The binder covers a stretch of β-strands and neighbouring loops on a SnoaL-like domain-containing protein from Aspergillus, a surface that mixes hydrophobic and charged side chains. The binder is a helical miniprotein of 70 residues. All structures and outcomes here are computed predictions, untested by experiment.

Target sequence: MSSVNLGQMGDGSGAQVATMQFIQQFYTLLDGESPEAAQEWSDMFADDAEFVTPVQTLGGRQAIRAQREEFWTQFPGLKHQPVRVYVSPFSPLDVVVINSYEFTGKDGQHVLSHTAAEFRLVESKDNRLVVQRLEIFLDPTVLGWK

Starting binder sequence: MLERLKELLEKFDSGEITEEDVKELFEIAMASDDEEYKIVGKIFNKHRMKIDPFELRQFLEDMIRKEEEQ

Structure prediction before any mutation:
């Protein structure tokens, strides 16, 4: 790893460990291209979560799941690799993850680019972490978004 | 640009770094040819002071190292 090892993130406190485990699970499920993985992934969001990209804002778990299923169709095989994680000094629930991501374009060209994800996590009533707000930063032209 | 980054690192290590200096660092990152640095600059310039000082220093060191490799 050229910058940050997720297994070495933070000082090993229970809160930071839980956040890092959440982030690792989040991307494992995100890259799992199946209805079951999409359901489990969308369950990581709060009911009324906000999901923001450069081209749209989605509200609610169902819309977020539907967008994920549409994304697979557009970019089969796309994988994320977290390369840096920035945890807020004020809260282990406020996290930025820098990913590289790669996929094969429609012309067969291999594409490698970077994206950032700003997580606002909250603890649900059953004491599990959920995403209350996620904002994605990326160059939309890499994905053919106008 | 490399000289300014080194000055910022010295200010960081001496405890003299200011909010304006941190904004300048992220503006430099946003102007970079490196996609990763651009994205980091965008998010933290928009959401200032959400970055741990240790991680900020690591980011600054990484930028310096990359500039020296050019």

Initially, the binder's third helix lies across the target's Val96, Ile98, His114 and Phe137, while its fourth helix meets the target's Arg84 and Tyr86. Mutations are always in the binder, and each variant is compared with the baseline, the best design so far.

## Variant 1

Problem: Does p.Ile43Leu impair binding to the target?

Solution: Yes, predicted binding is impaired, and the baseline stays. Ile43, in the third helix, rests against the target's Val96 and Phe137. Leucine is equally large but branches farther from the backbone, which may fit poorly in this setting. No reliable bound position emerges to check that idea.

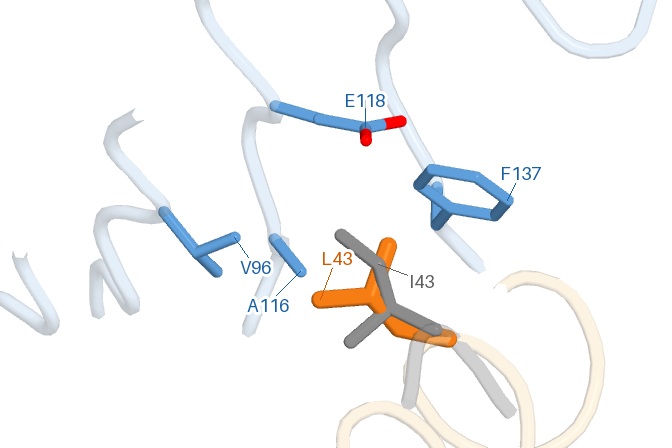
p.Ile43Leu near target Val96 and Phe137, with the old side chain gray, the new one orange and target residues blue. The close-ups each come from a single predicted structure, whose polar contacts are dashed; the text counts only contacts that most of the models share.

## Variant 2

Problem: Does combining p.Ile43Leu with p.His47Lys sacrifice binding strength?

Solution: Yes, predicted strength is sacrificed, so neither is kept. His47, one turn beyond Ile43, hydrogen-bonds to the target's Glu118. Lysine could pair with that acid, but it does not rescue the leucine variant, whose placement remains uncertain.

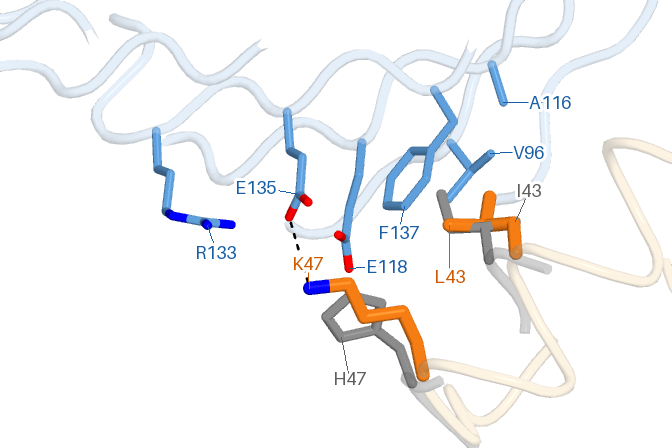
p.Ile43Leu and p.His47Lys near target Val96, Glu118 and Phe137.

## Variant 3

Problem: Gain, loss or no change from p.Glu35Pro with p.Ile51Val?

Solution: A predicted loss, and both are dropped. Glu35, early in the third helix, hydrogen-bonds to the target's Ser113, and the loop residue Ile51 touches the target's Tyr86. Proline lacks the carboxylate and valine has less reach. Either could matter, but the variant has no dependable pose.

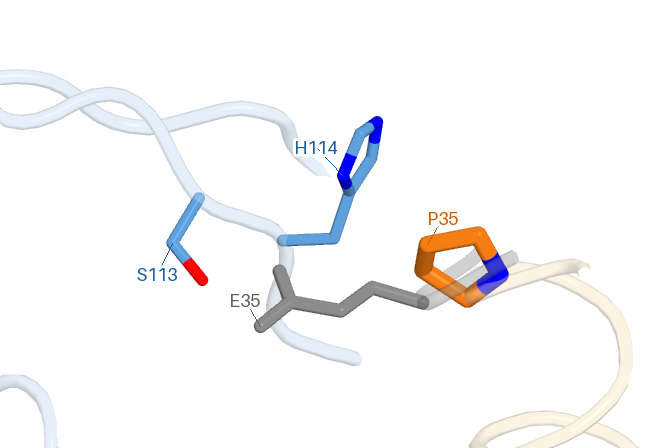
p.Glu35Pro near target Ser113 and His114.

## Variant 4

Problem: How do p.Glu36Lys, p.His47Lys and p.Glu55Met together affect recognition of the target?

Solution: Predicted recognition improves, and all three enter the baseline. Lys36 gives up glutamate's salt bridge to the target's Arg84 but still lies against its Ile98 and His114. Lys47 replaces a hydrogen bond to the target's Glu118 with a salt bridge. In the fourth helix, Met55 keeps the contact with the target's Tyr86, offering that ring a hydrophobic neighbour in place of an acid.

The binder also shifts: Phe54 reaches the target's Ser88 and Pro89, and Gln58 meets its Tyr86, while Ile51 leaves that ring and Ile39 leaves target Thr115. No single mutation can be credited.

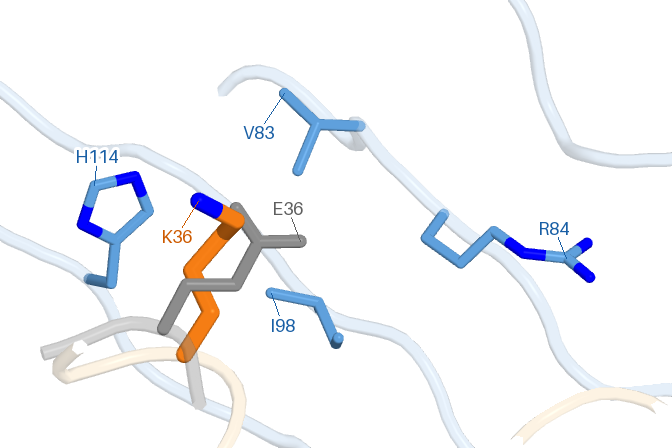
p.Glu36Lys near target Arg84, Ile98 and His114.

## Variant 5

Problem: Is the binder improved by p.Ile43Tyr, p.Phe44Asn and p.Asp62Asn together?

Solution: It appears not; predicted binding worsens sharply, and the baseline stands. Ile43 and Phe44 both cover the target's Val96, while Asp62, in the fourth helix, pairs with its Arg84 and hydrogen-bonds to its Tyr86. The variant adds bulk, makes a hydrophobic position polar and removes a charge. With no trustworthy pose, these possible causes cannot be separated.

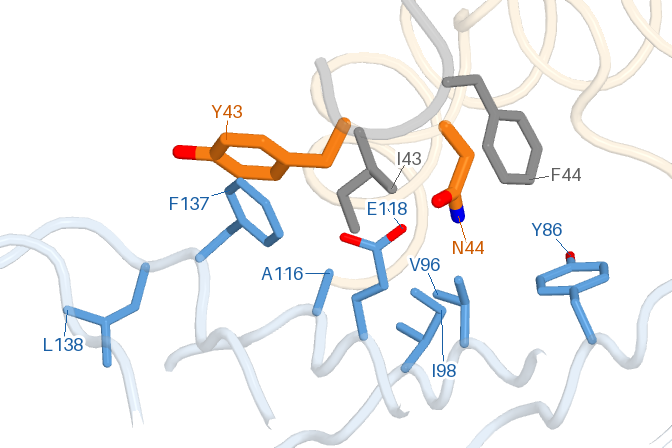
p.Ile43Tyr and p.Phe44Asn near target Tyr86, Val96 and Phe137.

## Variant 6

Problem: Does p.Lys42Ile favour binding or disfavour it?

Solution: Neither, the prediction suggests, and it is not adopted. Although position 42 lies in the third helix, neither side chain makes lasting contact with the target. Binder Ile39 regains its contact with target Thr115, to no evident benefit.

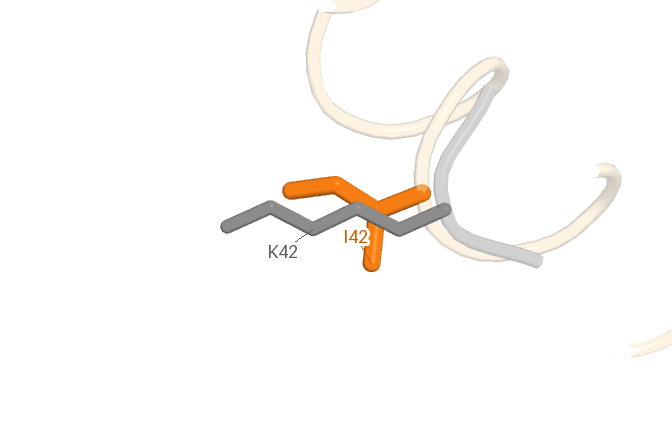
p.Lys42Ile, with no target residue close enough to be drawn.

## Variant 7

Problem: Does p.Phe54Tyr impair binding?

Solution: No, it improves predicted binding and joins the baseline. Phe54, in the fourth helix, leans on the target's Ser88, Pro89 and Phe90 loop. Tyr54 keeps the first two contacts and touches the target's Met9 instead of Phe90. Aromatic rings pack well against proline, and the hydroxyl may add useful reach, though it forms no identified hydrogen bond.

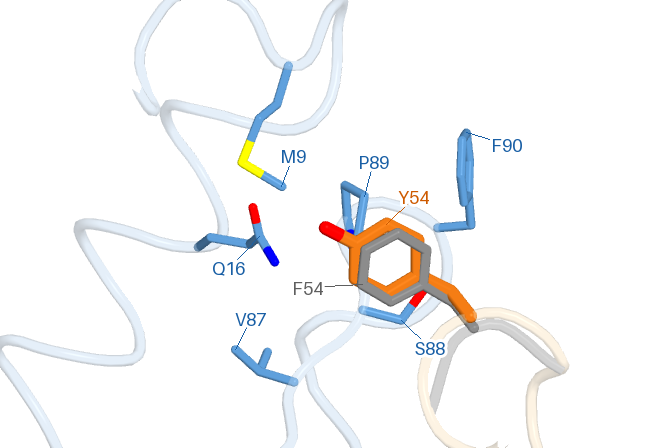
p.Phe54Tyr near target Met9, Ser88, Pro89 and Phe90.

## Variant 8

Problem: Do p.Lys47Tyr, p.Tyr54Pro and p.Gln58Ala together sacrifice binding strength?

Solution: Yes, much predicted strength is sacrificed, and none is kept. The variant removes the charge paired with target Glu118, the ring on target Pro89 and most of a side chain touching target Tyr86. Proline may also disturb the fourth helix. The binder finds no convincing placement, and the blame cannot be divided.

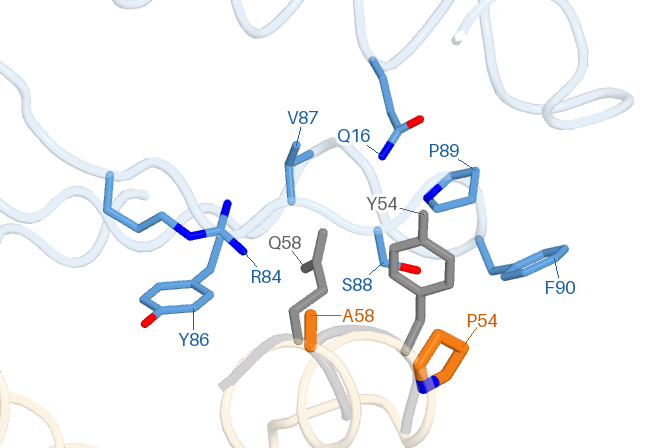
p.Tyr54Pro and p.Gln58Ala, laid onto the earlier design's pose, near target Tyr86, Ser88 and Pro89.

## Variant 9

Problem: Gain, loss or no change from p.Lys36Pro?

Solution: A predicted loss, so Lys36 stays. Proline touches the same target residues, Ile98 and His114, so lost contacts do not explain the result. Binder Asp62 now packs against target Arg84, but binder Arg65 also comes close to that arginine. Repulsion between the two, or proline's constraint on the backbone, may be responsible.

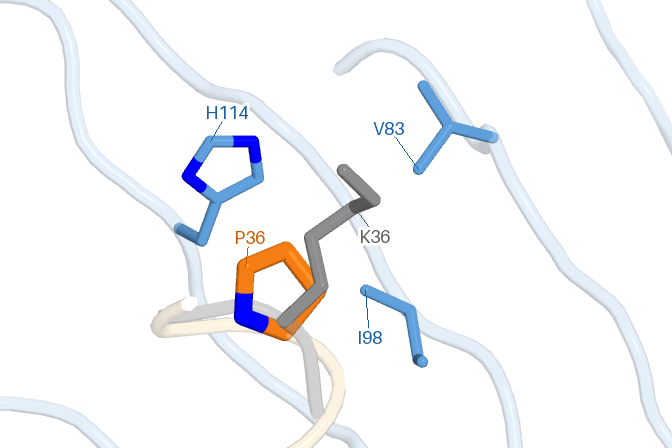
p.Lys36Pro near target Ile98 and His114.

## Variant 10

Problem: What does p.Tyr54Lys do to recognition of the target?

Solution: Predicted recognition suffers greatly, and tyrosine is retained. Of the target's Met9, Ser88 and Pro89, lysine touches only Pro89, and a new contact between binder Met55 and target Val87 does not compensate. A flexible, charged chain probably covers this loop less well than a broad ring.

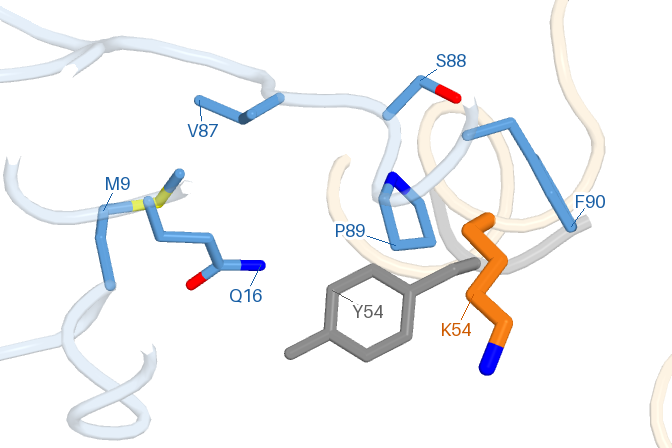
p.Tyr54Lys near target Met9, Ser88 and Pro89.

## Variant 11

Problem: Is the binder improved by p.Asp52Thr?

Solution: It appears not; predicted binding becomes far worse, and Asp52 remains. From the loop before the fourth helix, this aspartate hydrogen-bonds to the target's Ser88. Threonine can form hydrogen bonds too, but it is neutral and branches near the backbone, so it may miss the serine or reshape the loop. Its own contacts cannot be established.

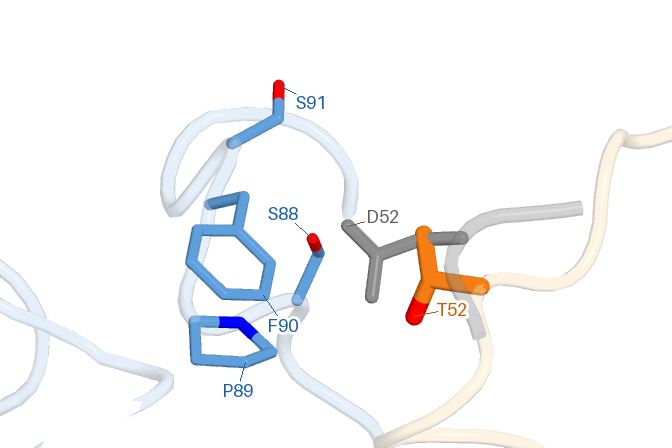
p.Asp52Thr near target Ser88, Pro89 and Phe90.

## Variant 12

Problem: Does p.Met55Tyr favour binding or disfavour it?

Solution: It strongly disfavours predicted binding and is discarded. Met55 lies against the target's Tyr86 and Asp94. Tyrosine touches target Tyr86, Val87 and Val96 and hydrogen-bonds to the backbone of Asp94 and Val95. However, the binder shifts, losing the hydrogen bonds from its Glu35 to target Ser113 and from its Asp52 to target Ser88. The rigid ring seems to win local contacts at the expense of the overall fit.

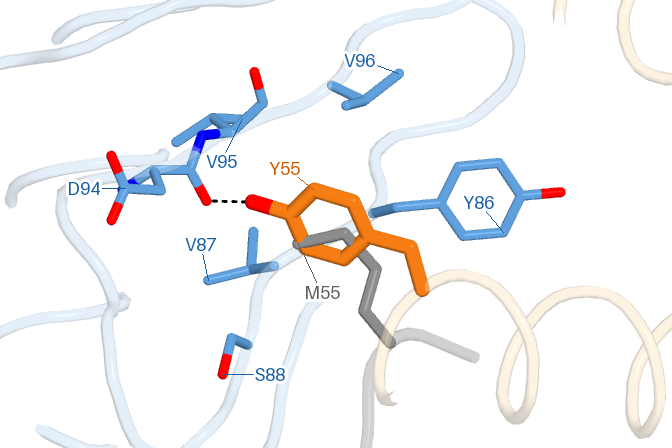
p.Met55Tyr near target Tyr86, Val87, Asp94, Val95 and Val96.

## Variant 13

Problem: Does p.Asp62Tyr impair binding?

Solution: Yes, predicted binding is severely impaired, and the baseline holds. Asp62 forms both a salt bridge to target Arg84 and a hydrogen bond to target Tyr86. Tyrosine is uncharged and much larger, and yields no credible pose. This mutation stands alone, suggesting that a small acid suits the site.

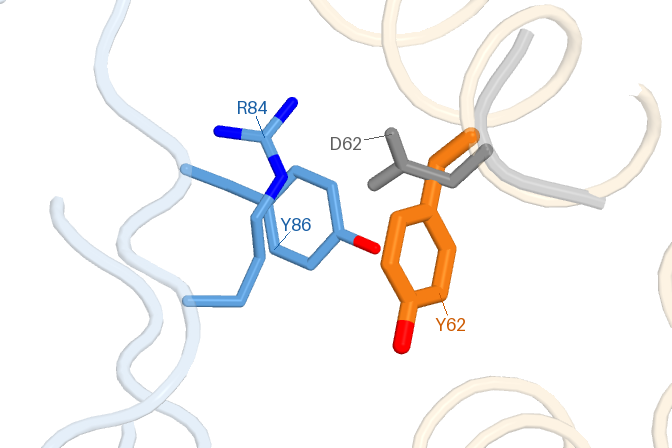
p.Asp62Tyr, laid onto the earlier design's pose, near target Arg84 and Tyr86.

## Variant 14

Problem: Does p.Ile43Leu sacrifice binding strength on the present baseline?

Solution: No, predicted strength improves, and Leu43 is carried forward. Like isoleucine, it touches the target's Val96 and Phe137. Nearby, binder Ile39 reaches Phe137, and binder Glu35 trades packing for a hydrogen bond with target His114. Less favourably, binder Val40 leaves target Tyr86 and binder Lys47 approaches the like-charged target Arg133.

The same mutation hurt in variant 1. The mutations adopted since, and the accompanying shift in pose, may have made leucine's shape a better fit.

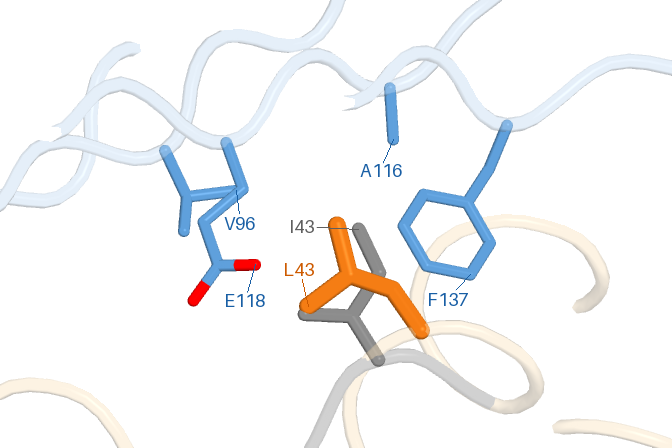
p.Ile43Leu near target Val96, Ala116 and Phe137.

## Variant 15

Problem: Gain, loss or no change from p.Phe26Ala with p.Lys42Ile?

Solution: A predicted gain, and both enter the baseline. Position 26, in the second helix, has no sustained target contact with either side chain, and position 42 only grazes target Phe137 before and after. Binder Met55 newly touches target Val95, but the contacts offer little explanation. Although p.Lys42Ile alone was neutral earlier, the baseline has changed, so the credit remains shared.

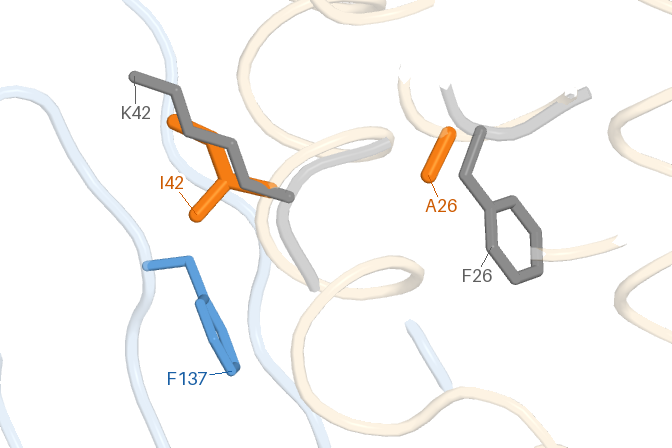
p.Lys42Ile and p.Phe26Ala, with target Phe137.

## Variant 16

Problem: How does p.Lys36Glu affect recognition of the target?

Solution: Predicted recognition suffers badly, so lysine stays. Glutamate restores the original salt bridge to target Arg84 and touches target Val83, but abandons Ile98 and His114. Binder Glu35 loses its hydrogen bonds to target Ser113 and the His114 backbone. New packing by Glu35 on His114, and by binder Ile39 on target Ile98 and Leu138, does not make up for this. The salt bridge may pull this end of the helix out of position.

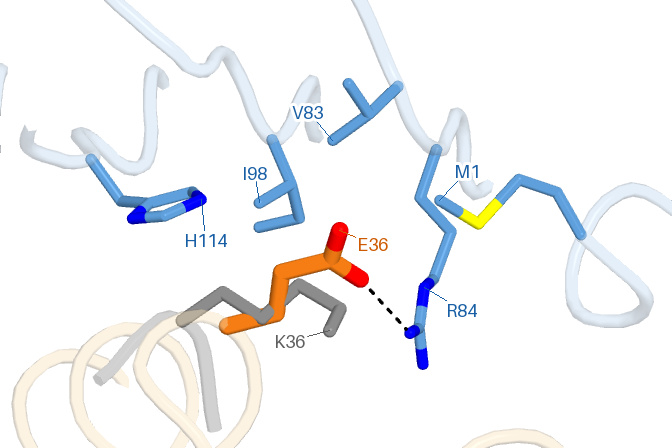
p.Lys36Glu near target Val83, Arg84, Ile98 and His114.

## Variant 17

Problem: Is the binder improved by p.Glu35Pro with p.Tyr37Leu?

Solution: It appears not; predicted binding worsens, and neither is adopted. Glu35 hydrogen-bonds to target Ser113 and His114, whereas proline merely rests on His114. Binder Ile39 exchanges His114 for target Leu138, and binder Asp52 packs less against target Ser88. The lost hydrogen bonds are a plausible cause, though position 37, which has no regular target contact either way, could act through the fold.

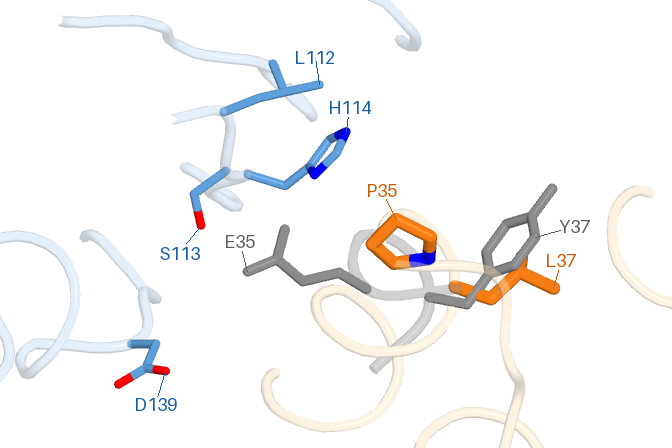
p.Glu35Pro and p.Tyr37Leu near target Ser113 and His114.

## Variant 18

Problem: Does p.Glu35Pro with p.Lys36Glu favour binding or disfavour it?

Solution: The pair disfavours predicted binding and is not kept. Pro35 again lacks the hydrogen bonds, and Glu36 again leaves target Ile98 and His114 for Val83 and Arg84. Binder Ile39 gains target Ile98 and Leu138, and binder Ile42 touches target Asp139. The loss is smaller than with p.Lys36Glu alone, perhaps because proline removes an acid near Asp139 whose hydrogen bonds that mutation already disrupts.

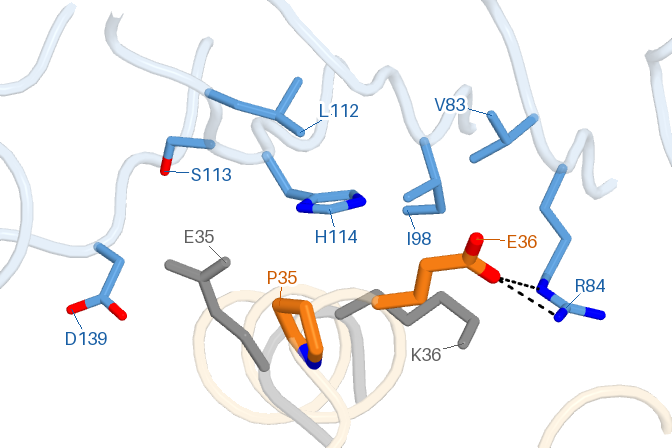
p.Lys36Glu and p.Glu35Pro near target Arg84, Ser113, His114 and Asp139.

## What the target wants

The best design is variant 15, predicted to bind far better than the start, with a confidently modelled interface. It carries p.Phe26Ala, p.Glu36Lys, p.Lys42Ile, p.Ile43Leu, p.His47Lys, p.Phe54Tyr and p.Glu55Met.

Final binder sequence: MLERLKELLEKFDSGEITEEDVKELAEIAMASDDEKYKIVGILFNKKRMKIDPYMLRQFLEDMIRKEEEQ

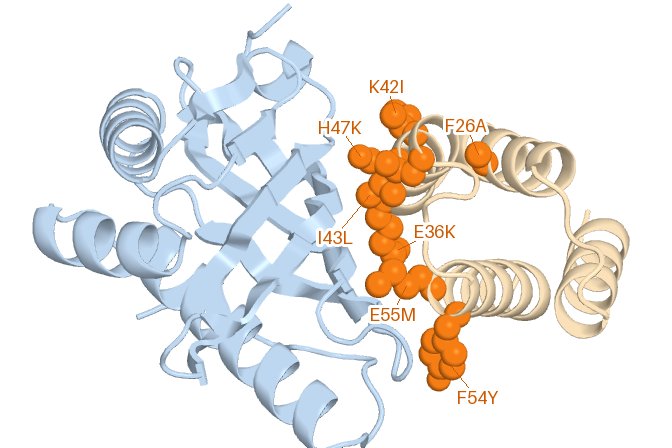
The final complex, with the target pale blue, the binder pale orange and side chains that differ from the start as orange spheres.

The predictions favour a hydrophobic centre, with binder Ile39, Val40 and Leu43 covering the target's Val96, Ile98, Ala116 and Phe137. The choice between leucine and isoleucine at 43 depends on the surrounding design. In the fourth helix, they favour an aromatic ring at 54, preferably tyrosine, against the target's Pro89 loop, and flexible methionine at 55, which joins Gln58 and Phe59 around target Tyr86.

Around this centre, the favoured design places acids at 35, 52 and 62, facing the target's Ser113 and His114, Ser88, and Arg84 and Tyr86, respectively. Its lysines at 46 and 47 meet the target's Glu135 and Glu118, and Lys36 lies along the target's Ile98 and His114.

The predictions argue against glutamate or proline at 36, lysine at 54, threonine at 52 and tyrosine at 55 or 62. Proline at 35 also fares poorly, though it appears only in combinations. Above all, they disfavour gaining one salt bridge or hydrogen bond at the cost of the contacts that hold the rest of the binder in place.